Editing a minibinder against a DinB-like protein

The target was a DinB-like domain-containing protein from Bacilli.

Target sequence: MKKQQILETHKNYQTWLDSLQEMNKEQAMSPYAPGKWSPNEIVMHLAEWDRFTFEERLPVMKEGAKLESFPAFDEFNAKAASRAAEQTFEETVTYAKNERQRITQKLEELDEIEWDKGFHIGDHALSITSYFTDFSQHDEHHKRQIEQVRGS

Starting binder sequence: FYVNRIHKIMIYDRIKELVKTEKELIEFSDKVADKFNDDFSGGKEYSKEQVLEIFRDIYNEVLEDLAK

Structure prediction before any mutation:
Amino acid sequence: MKKQQILETHKNYQTWLDSLQEMNKEQAMSPYAPGKWSPNEIVMHLAEWDRFTFEERLPVMKEGAKLESFPAFDEFNAKAASRAAEQTFEETVTYAKNERQRITQKLEELDEIEWDKGFHIGDHALSITSYFTDFSQHDEHHKRQIEQVRGS
Amino acid sequence: FYVNRIHKIMIYDRIKELVKTEKELIEFSDKVADKFNDDFSGGKEYSKEQVLEIFRDIYNEVLEDLAK
């Protein structure tokens, strides 16, 4: 994907988050299928990875940088689920919107040439383009999970 | 293999940290299998056995890299 394609996916994601305000609140707090996350937990999960990305990744994504490995995904995800339980779906959606807006604003400011310059996360080579391409796929994955129950 | 690059990196690093034996691989994959389907699967529902096979393939990559 290119910078403009990624920014367009972020705009569409923001519009989708806005649409969640109309979701049935009891459904949003219930697992989307037996043994699965609720929409509230899914949105918090997305928001917490966005917070990590903005706070721990974007400031140090420079050519040739050696970034720390990703946090332990199982522990990180469990913590996000615990935080989701502490607030309403409306609060979670508002939080997710605010966190993604911080990322979107920063990405708009970056010159397109910087998007393809390489850095490492642990021993793995990435760029801003590859990082956000992969996270855009993650967004779409979770969007589909929530939309399955909204449209059923 | 349906896991995207970032997700594979996350699993790779965790396996490299936690798994030294086949028993530990089985235990870790079993522990996280349900959440693997929630987060990483790209819309497919994998059985616990299928998640273990994905994790075993990644573990073999870890072992190959460590042998260098």

None of these binders was made or tested, so every structure and binding effect is computed rather than measured.

Trial 1. With the edits D38E and E45R together, interaction with the target was predicted to be disfavoured. Binder D38, in helix 2, and E45, in the loop after it, had each formed a salt bridge with target K36. E38 still lay against target K36 and W37 but lost the bridge, while R45 put a positive charge beside the lysine. Trading attraction for repulsion probably explained the loss, although the effects of the two edits could not be separated. The starting design remained the parent sequence.

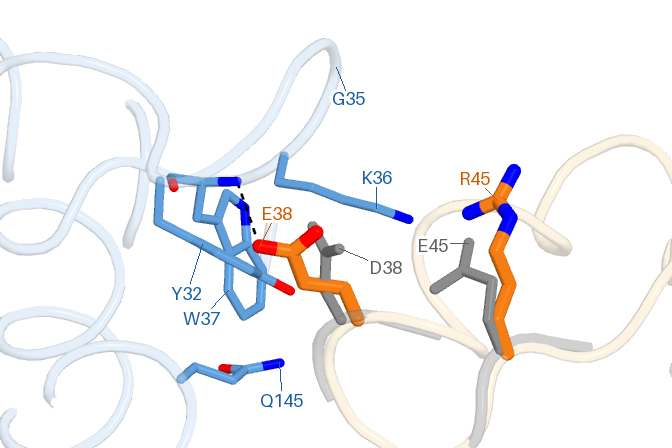
Edits D38E and E45R near target K36 and W37, with old side chains in gray, new ones in orange and target residues in blue. Each close-up shows one of several predicted models, with close polar atoms joined by dashes; a bond that most other predictions lack is treated as absent in the text.

Trial 2. Swapped into the parent sequence, V32Y boosted predicted binding. Binder V32, in helix 2, had only grazed target D74. The tyrosine rested against target F73 and D74 and hydrogen-bonded to D74. A ring tipped with a hydroxyl seemed well suited to a spot where an aromatic residue adjoins an acid. Binder I11 and F28 lost contact with F73, among other shifts, but the balance was favourable and V32Y was carried forward.

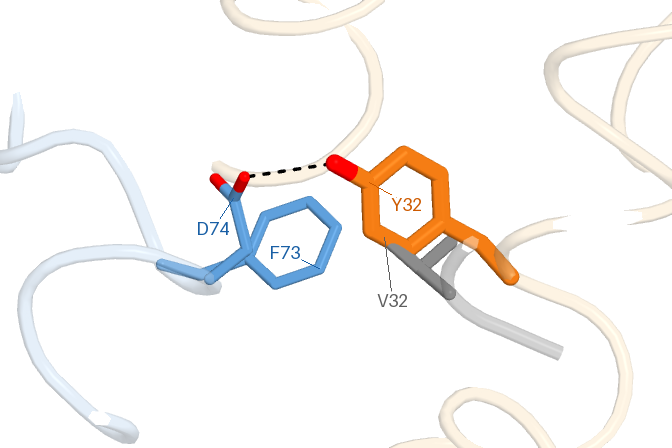
Edit V32Y beside target F73 and D74.

Trial 3. The M10V variant's predicted affinity sank below that of the parent sequence. Binder M10, in helix 1, had touched the aromatic target residues W49, F70 and F73. Valine kept the phenylalanines but no longer reached W49, which suggested that the length and flexibility of methionine mattered here. A hydrogen bond from binder Y2 to target Q137 also disappeared. M10 was retained.

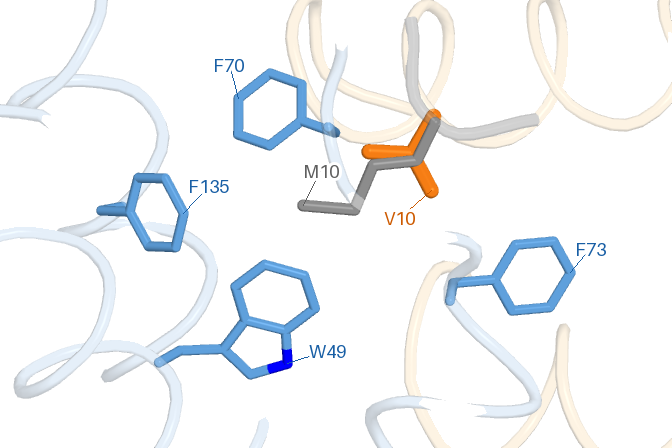
Edit M10V among target W49, F70, F73 and F135.

Trial 4. What K35E and D38M did together was improve modelled binding. Binder K35, in helix 2, had no stable contact in the parent sequence, whereas E35 lay against target F73 and hydrogen-bonded to N77. M38 gave up the salt bridge to target K36, but touched both K36 and W37 and preserved the backbone hydrogen bonds to H141 and Q145. Binder F28 also regained target F73, and binder D39 settled against W37. Closer packing along helix 2 may have outweighed the lost charge pair, though neither edit could be credited alone. Both entered the parent sequence.

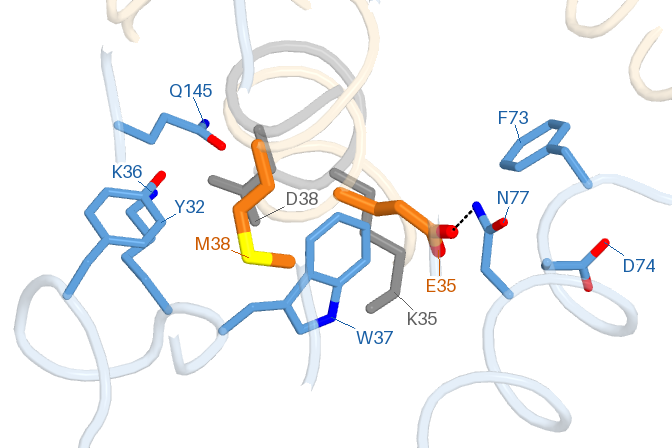
Edits K35E and D38M near target K36, W37, F73 and N77.

Trial 5. The paired edits R14S and M38L led to a large loss of predicted affinity. Binder R14, in helix 1, had lain along target A72 and F73 and formed salt bridges with D74 and E75. Serine, short and uncharged, merely brushed F73, and binder F28 lost that residue too. L38 reproduced the contacts of M38. Removal of the arginine from this acidic patch was therefore the likelier cause, although it was not tried separately. Neither edit was kept.

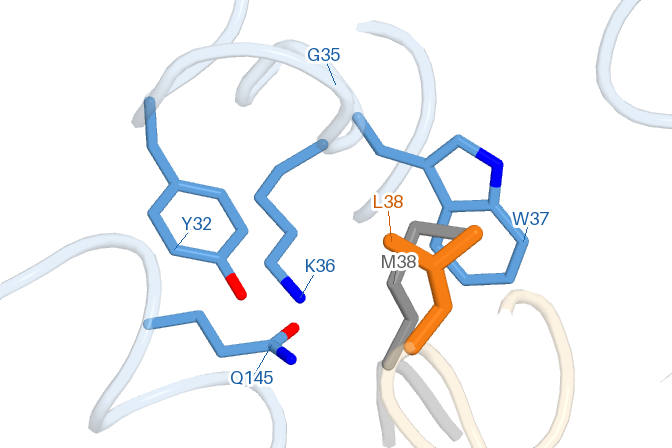
Edit M38L near target K36, W37 and Q145.

Trial 6. Variant Y2F showed a gain in computed affinity. Binder Y2, in the N-terminal loop, had hydrogen-bonded to target Q137, while F2, lacking the hydroxyl, made no lasting contact. Further along, binder H7 gained contact with target F135 and a hydrogen bond to H138, and binder I11 returned to F73 as M10 left it. The contacts at position 2 did not explain the gain, which may have come from helix 1 seating differently. Y2F joined the parent sequence.

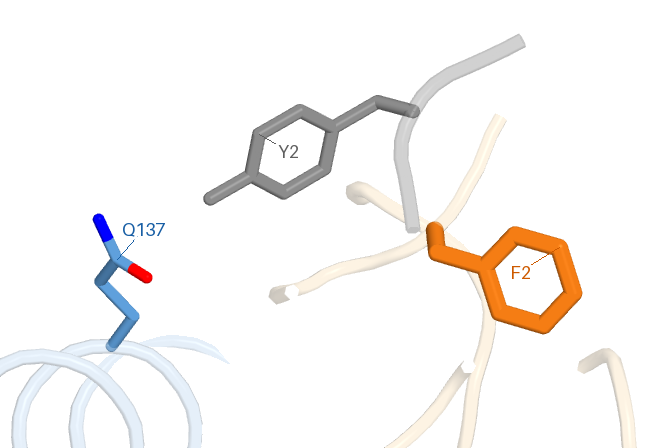
Edit Y2F with target Q137.

Trial 7. Under M38N, the predicted interaction was essentially unaffected. Like methionine, the binder's asparagine touched target K36 and W37 and made backbone hydrogen bonds to H141 and Q145. It added a hydrogen bond to the backbone of target G35, without evident benefit. Position 38 apparently did not require a hydrophobic side chain, perhaps because its main chain supplied much of the interaction. M38 stayed.

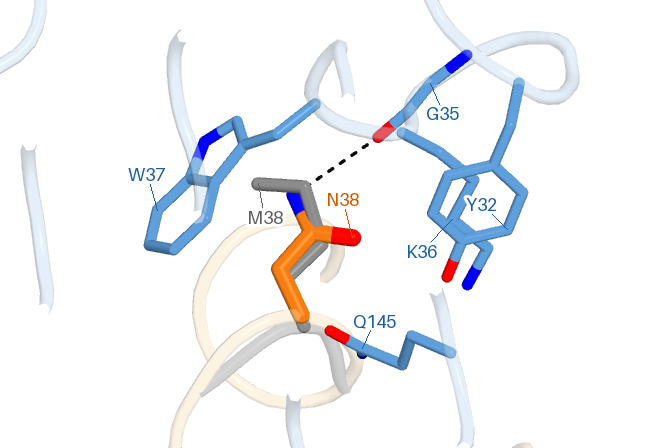
Edit M38N near target G35, K36, W37 and Q145.

Trial 8. Introduced into the parent sequence, I6Y severely impaired predicted binding. Binder I6, at the start of helix 1, had nestled among target F70, L126, Y131, D134 and F135, with its backbone hydrogen-bonded to D134. Tyrosine kept only the contacts with F70 and D134 and lost the backbone bond, while neighbouring binder H7 lost target F135. This largely hydrophobic pocket appeared to fit a compact, branched side chain and to leave too little room for a long ring with a polar tip. The edit was dropped.

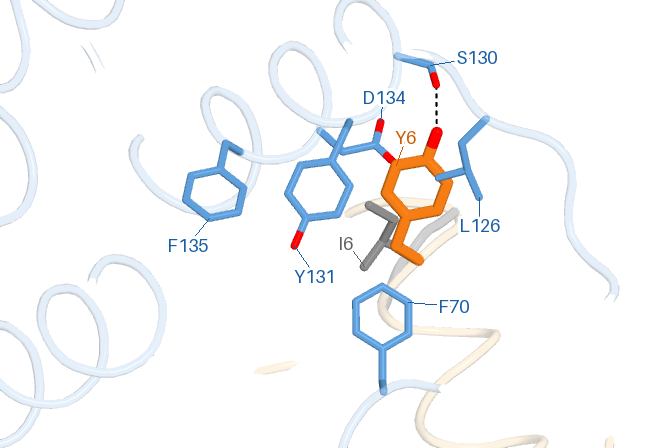
Edit I6Y with target F70, L126, Y131, D134 and F135.

Trial 9. With I9H and M38Y, predicted affinity fell below that of the parent sequence. Binder H9, in helix 1, touched target H124 as isoleucine had, and Y38 kept the contacts of methionine. Binder R5 lost its hydrogen bond to the backbone of target A125 but gained a salt bridge with D134. Binder Y12 and K16 also picked up target H124 and D123, respectively. These contacts gave no clear reason for the decline, nor any way to assign it to one edit. Both were discarded.

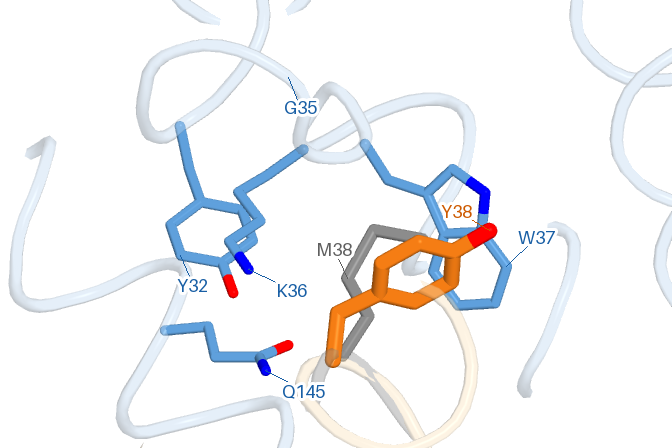
Edit M38Y near target K36, W37 and Q145.

Trial 10. The effect of D39Q was to reduce modelled binding. Binder D39, in helix 2, had rested against target W37 and hydrogen-bonded to H45, N77, H138 and H142. Glutamine touched H45 and retained only the hydrogen bond to N77. Binder H7 also lost target F135 and its hydrogen bond to H138. A short carboxylate can accept hydrogen bonds from several directions, and the longer, neutral amide seemed a poor substitute in this histidine cluster. D39 was retained.

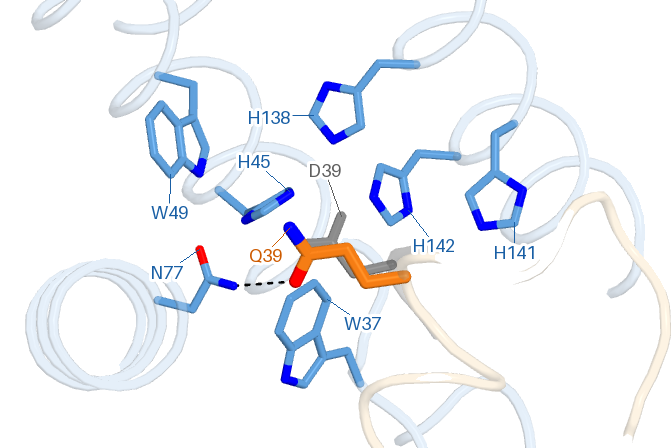
Edit D39Q among target H45, N77, H138 and H142.

Trial 11. Variant E35M came out about level with the parent sequence in predicted affinity. Binder E35 had touched target F73 and hydrogen-bonded to N77, and methionine lay against both without the hydrogen bond. This suggested that neither the charge nor that bond was essential, provided a long side chain covered the same surface. The parent sequence kept E35.

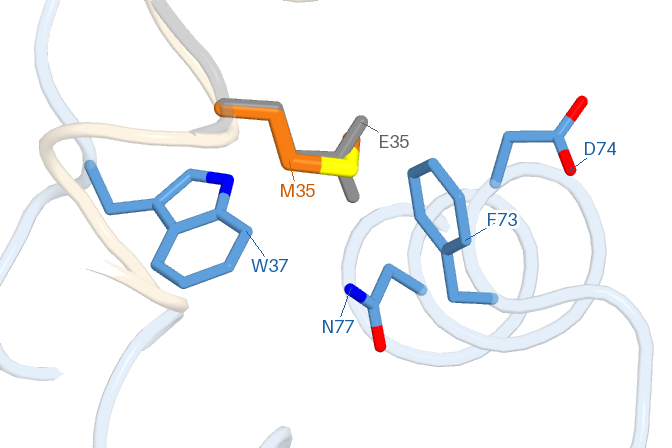
Edit E35M near target F73 and N77.

Trial 12. Variant I9Y showed no appreciable change in computed affinity. The binder's tyrosine leaned on target H124 just as isoleucine had, and its extra bulk found no new partner. Binder R5 again lost its hydrogen bond to the backbone of target A125, so that loss alone was unlikely to explain the decline in trial 9. The edit was not adopted.

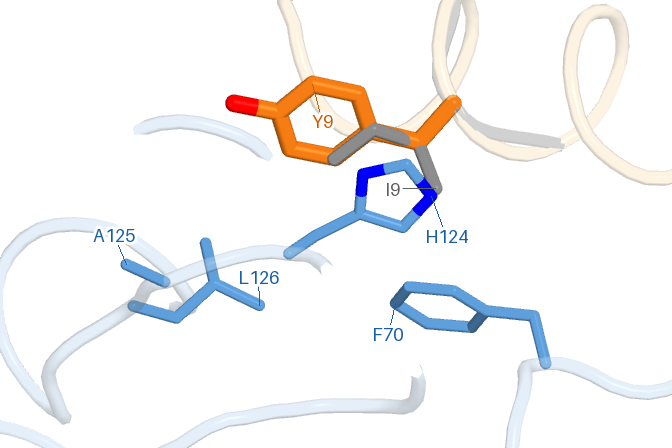
Edit I9Y near target F70, H124, A125 and L126.

Trial 13. Under D39Y, interaction with the target was predicted to be strongly disfavoured. The binder's tyrosine lay against target W37 and H45 but made none of the aspartate's hydrogen bonds. As with glutamine, binder H7 lost its hold on target F135 and H138. Both replacements gained contacts from binder M10, Y12 and K16, which evidently did not compensate. The larger penalty here was consistent with a site that needed a small hydrogen-bond acceptor and accommodated a ring poorly. D39 stayed.

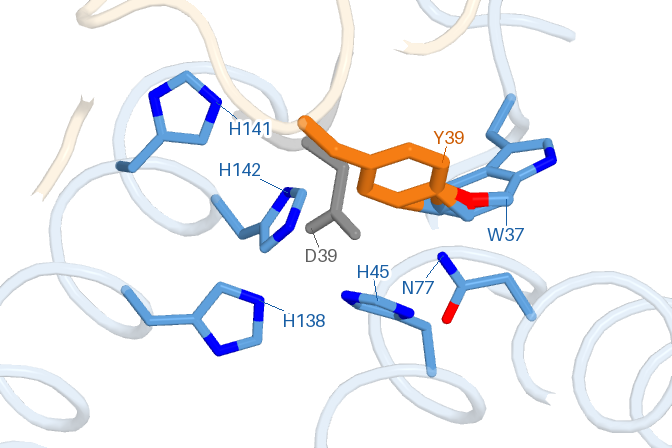
Edit D39Y among target W37, H45, N77, H138 and H142.

Trial 14. Swapped into the parent sequence, K16R made little difference to predicted binding. Binder K16, in helix 1, was only marginally in contact with target D123, and the same was true of arginine. Exchanging one long basic residue for another at this apparently peripheral site produced no firm salt bridge. K16 was retained.

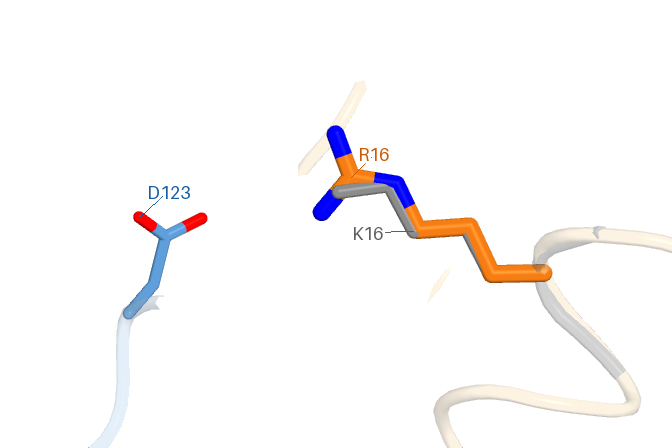
Edit K16R with target D123.

Trial 15. The I11W variant's predicted affinity dropped far below that of the parent sequence. At this helix 1 position, tryptophan touched target F73 as isoleucine had, but its neighbours suffered. Binder R14 lost its contact with target A72 and its salt bridge to E75, and binder H7 lost F135. The bulky indole probably disturbed the way the helix sat against the target, even though binder M10 and Y12 gained contacts. The edit was discarded.

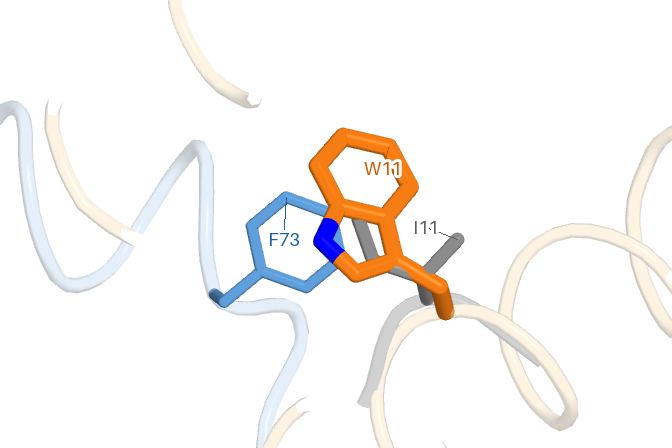
Edit I11W beside target F73.

Trial 16. What D13E did, basically, was leave modelled binding as it was. Binder D13, in helix 1, had hydrogen-bonded to target H124, and glutamate did the same. Binder Y12 also came into contact with H124, to no clear advantage. The histidine seemed accessible to a carboxylate of either length. D13 stayed in the parent sequence.

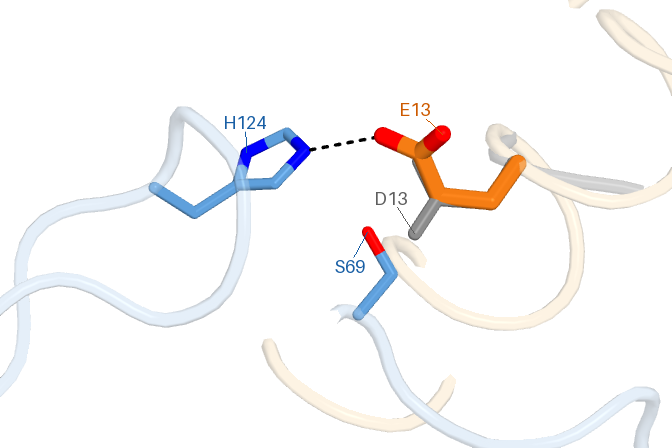
Edit D13E near target S69 and H124.

Trial 17. Variant I9T roughly matched the parent sequence in predicted affinity. The binder's threonine, smaller and more polar than isoleucine, preserved the contact with target H124. Taken with I9Y, this suggested that position 9 was fairly indifferent to size and polarity. The edit was not carried forward.

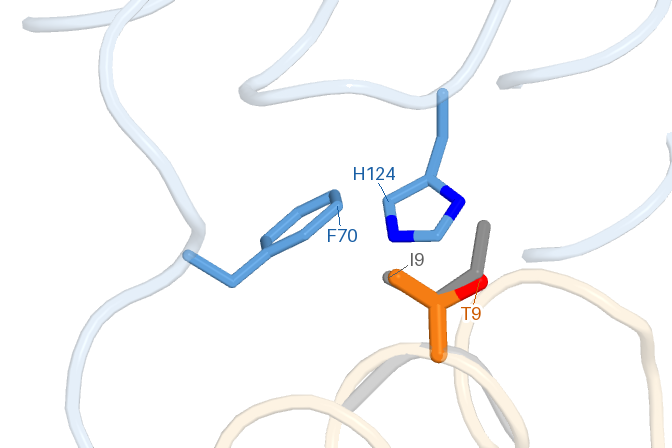
Edit I9T near target F70 and H124.

The best design overall was the parent sequence reached in trial 6, carrying Y2F, V32Y, K35E and D38M. It was predicted to bind far better than the starting design, and its interface was modelled with confidence.

Final binder sequence: FFVNRIHKIMIYDRIKELVKTEKELIEFSDKYADEFNMDFSGGKEYSKEQVLEIFRDIYNEVLEDLAK

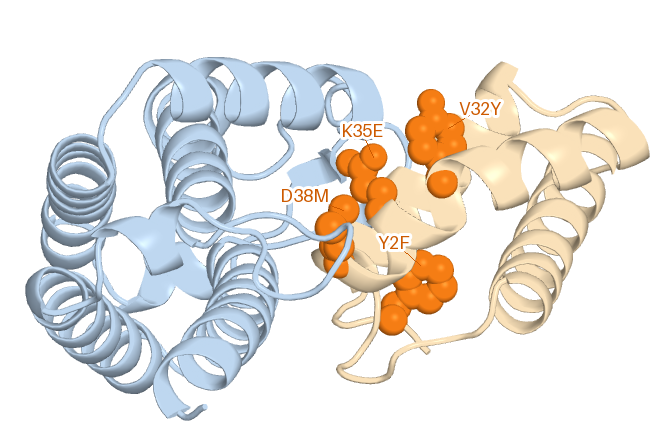
The final complex, with the target in pale blue, the binder in pale orange and the side chains that differ from the start as orange spheres.

On helix 1, the predictions favoured a compact hydrophobe at binder position 6, in the pocket formed by target F70, L126, Y131 and F135, and a long, flexible one at position 10 to reach W49. They favoured isoleucine over tryptophan at position 11, beside target F73. Arginine at position 14 appeared important for pairing with target D74 and E75, although that evidence came from a double edit. Ahead of the helix, phenylalanine at position 2 was preferred to tyrosine, possibly through an indirect effect.

On helix 2, the predictions favoured aspartate at binder position 39, facing target H45, N77, H138 and H142, and tyrosine at position 32 to cover F73 and hydrogen-bond to D74. Glutamate or methionine served at position 35, and methionine or asparagine at 38. An acid at position 45 complemented target K36. Binder positions 9, 13 and 16 tolerated the single edits tried but gained nothing from them.

The predictions argued most strongly against large aromatic side chains at binder positions 6, 11 and 39. They also disfavoured shortening M10 or replacing D39 with glutamine and, less certainly, removing R14 or placing a positive charge next to target K36.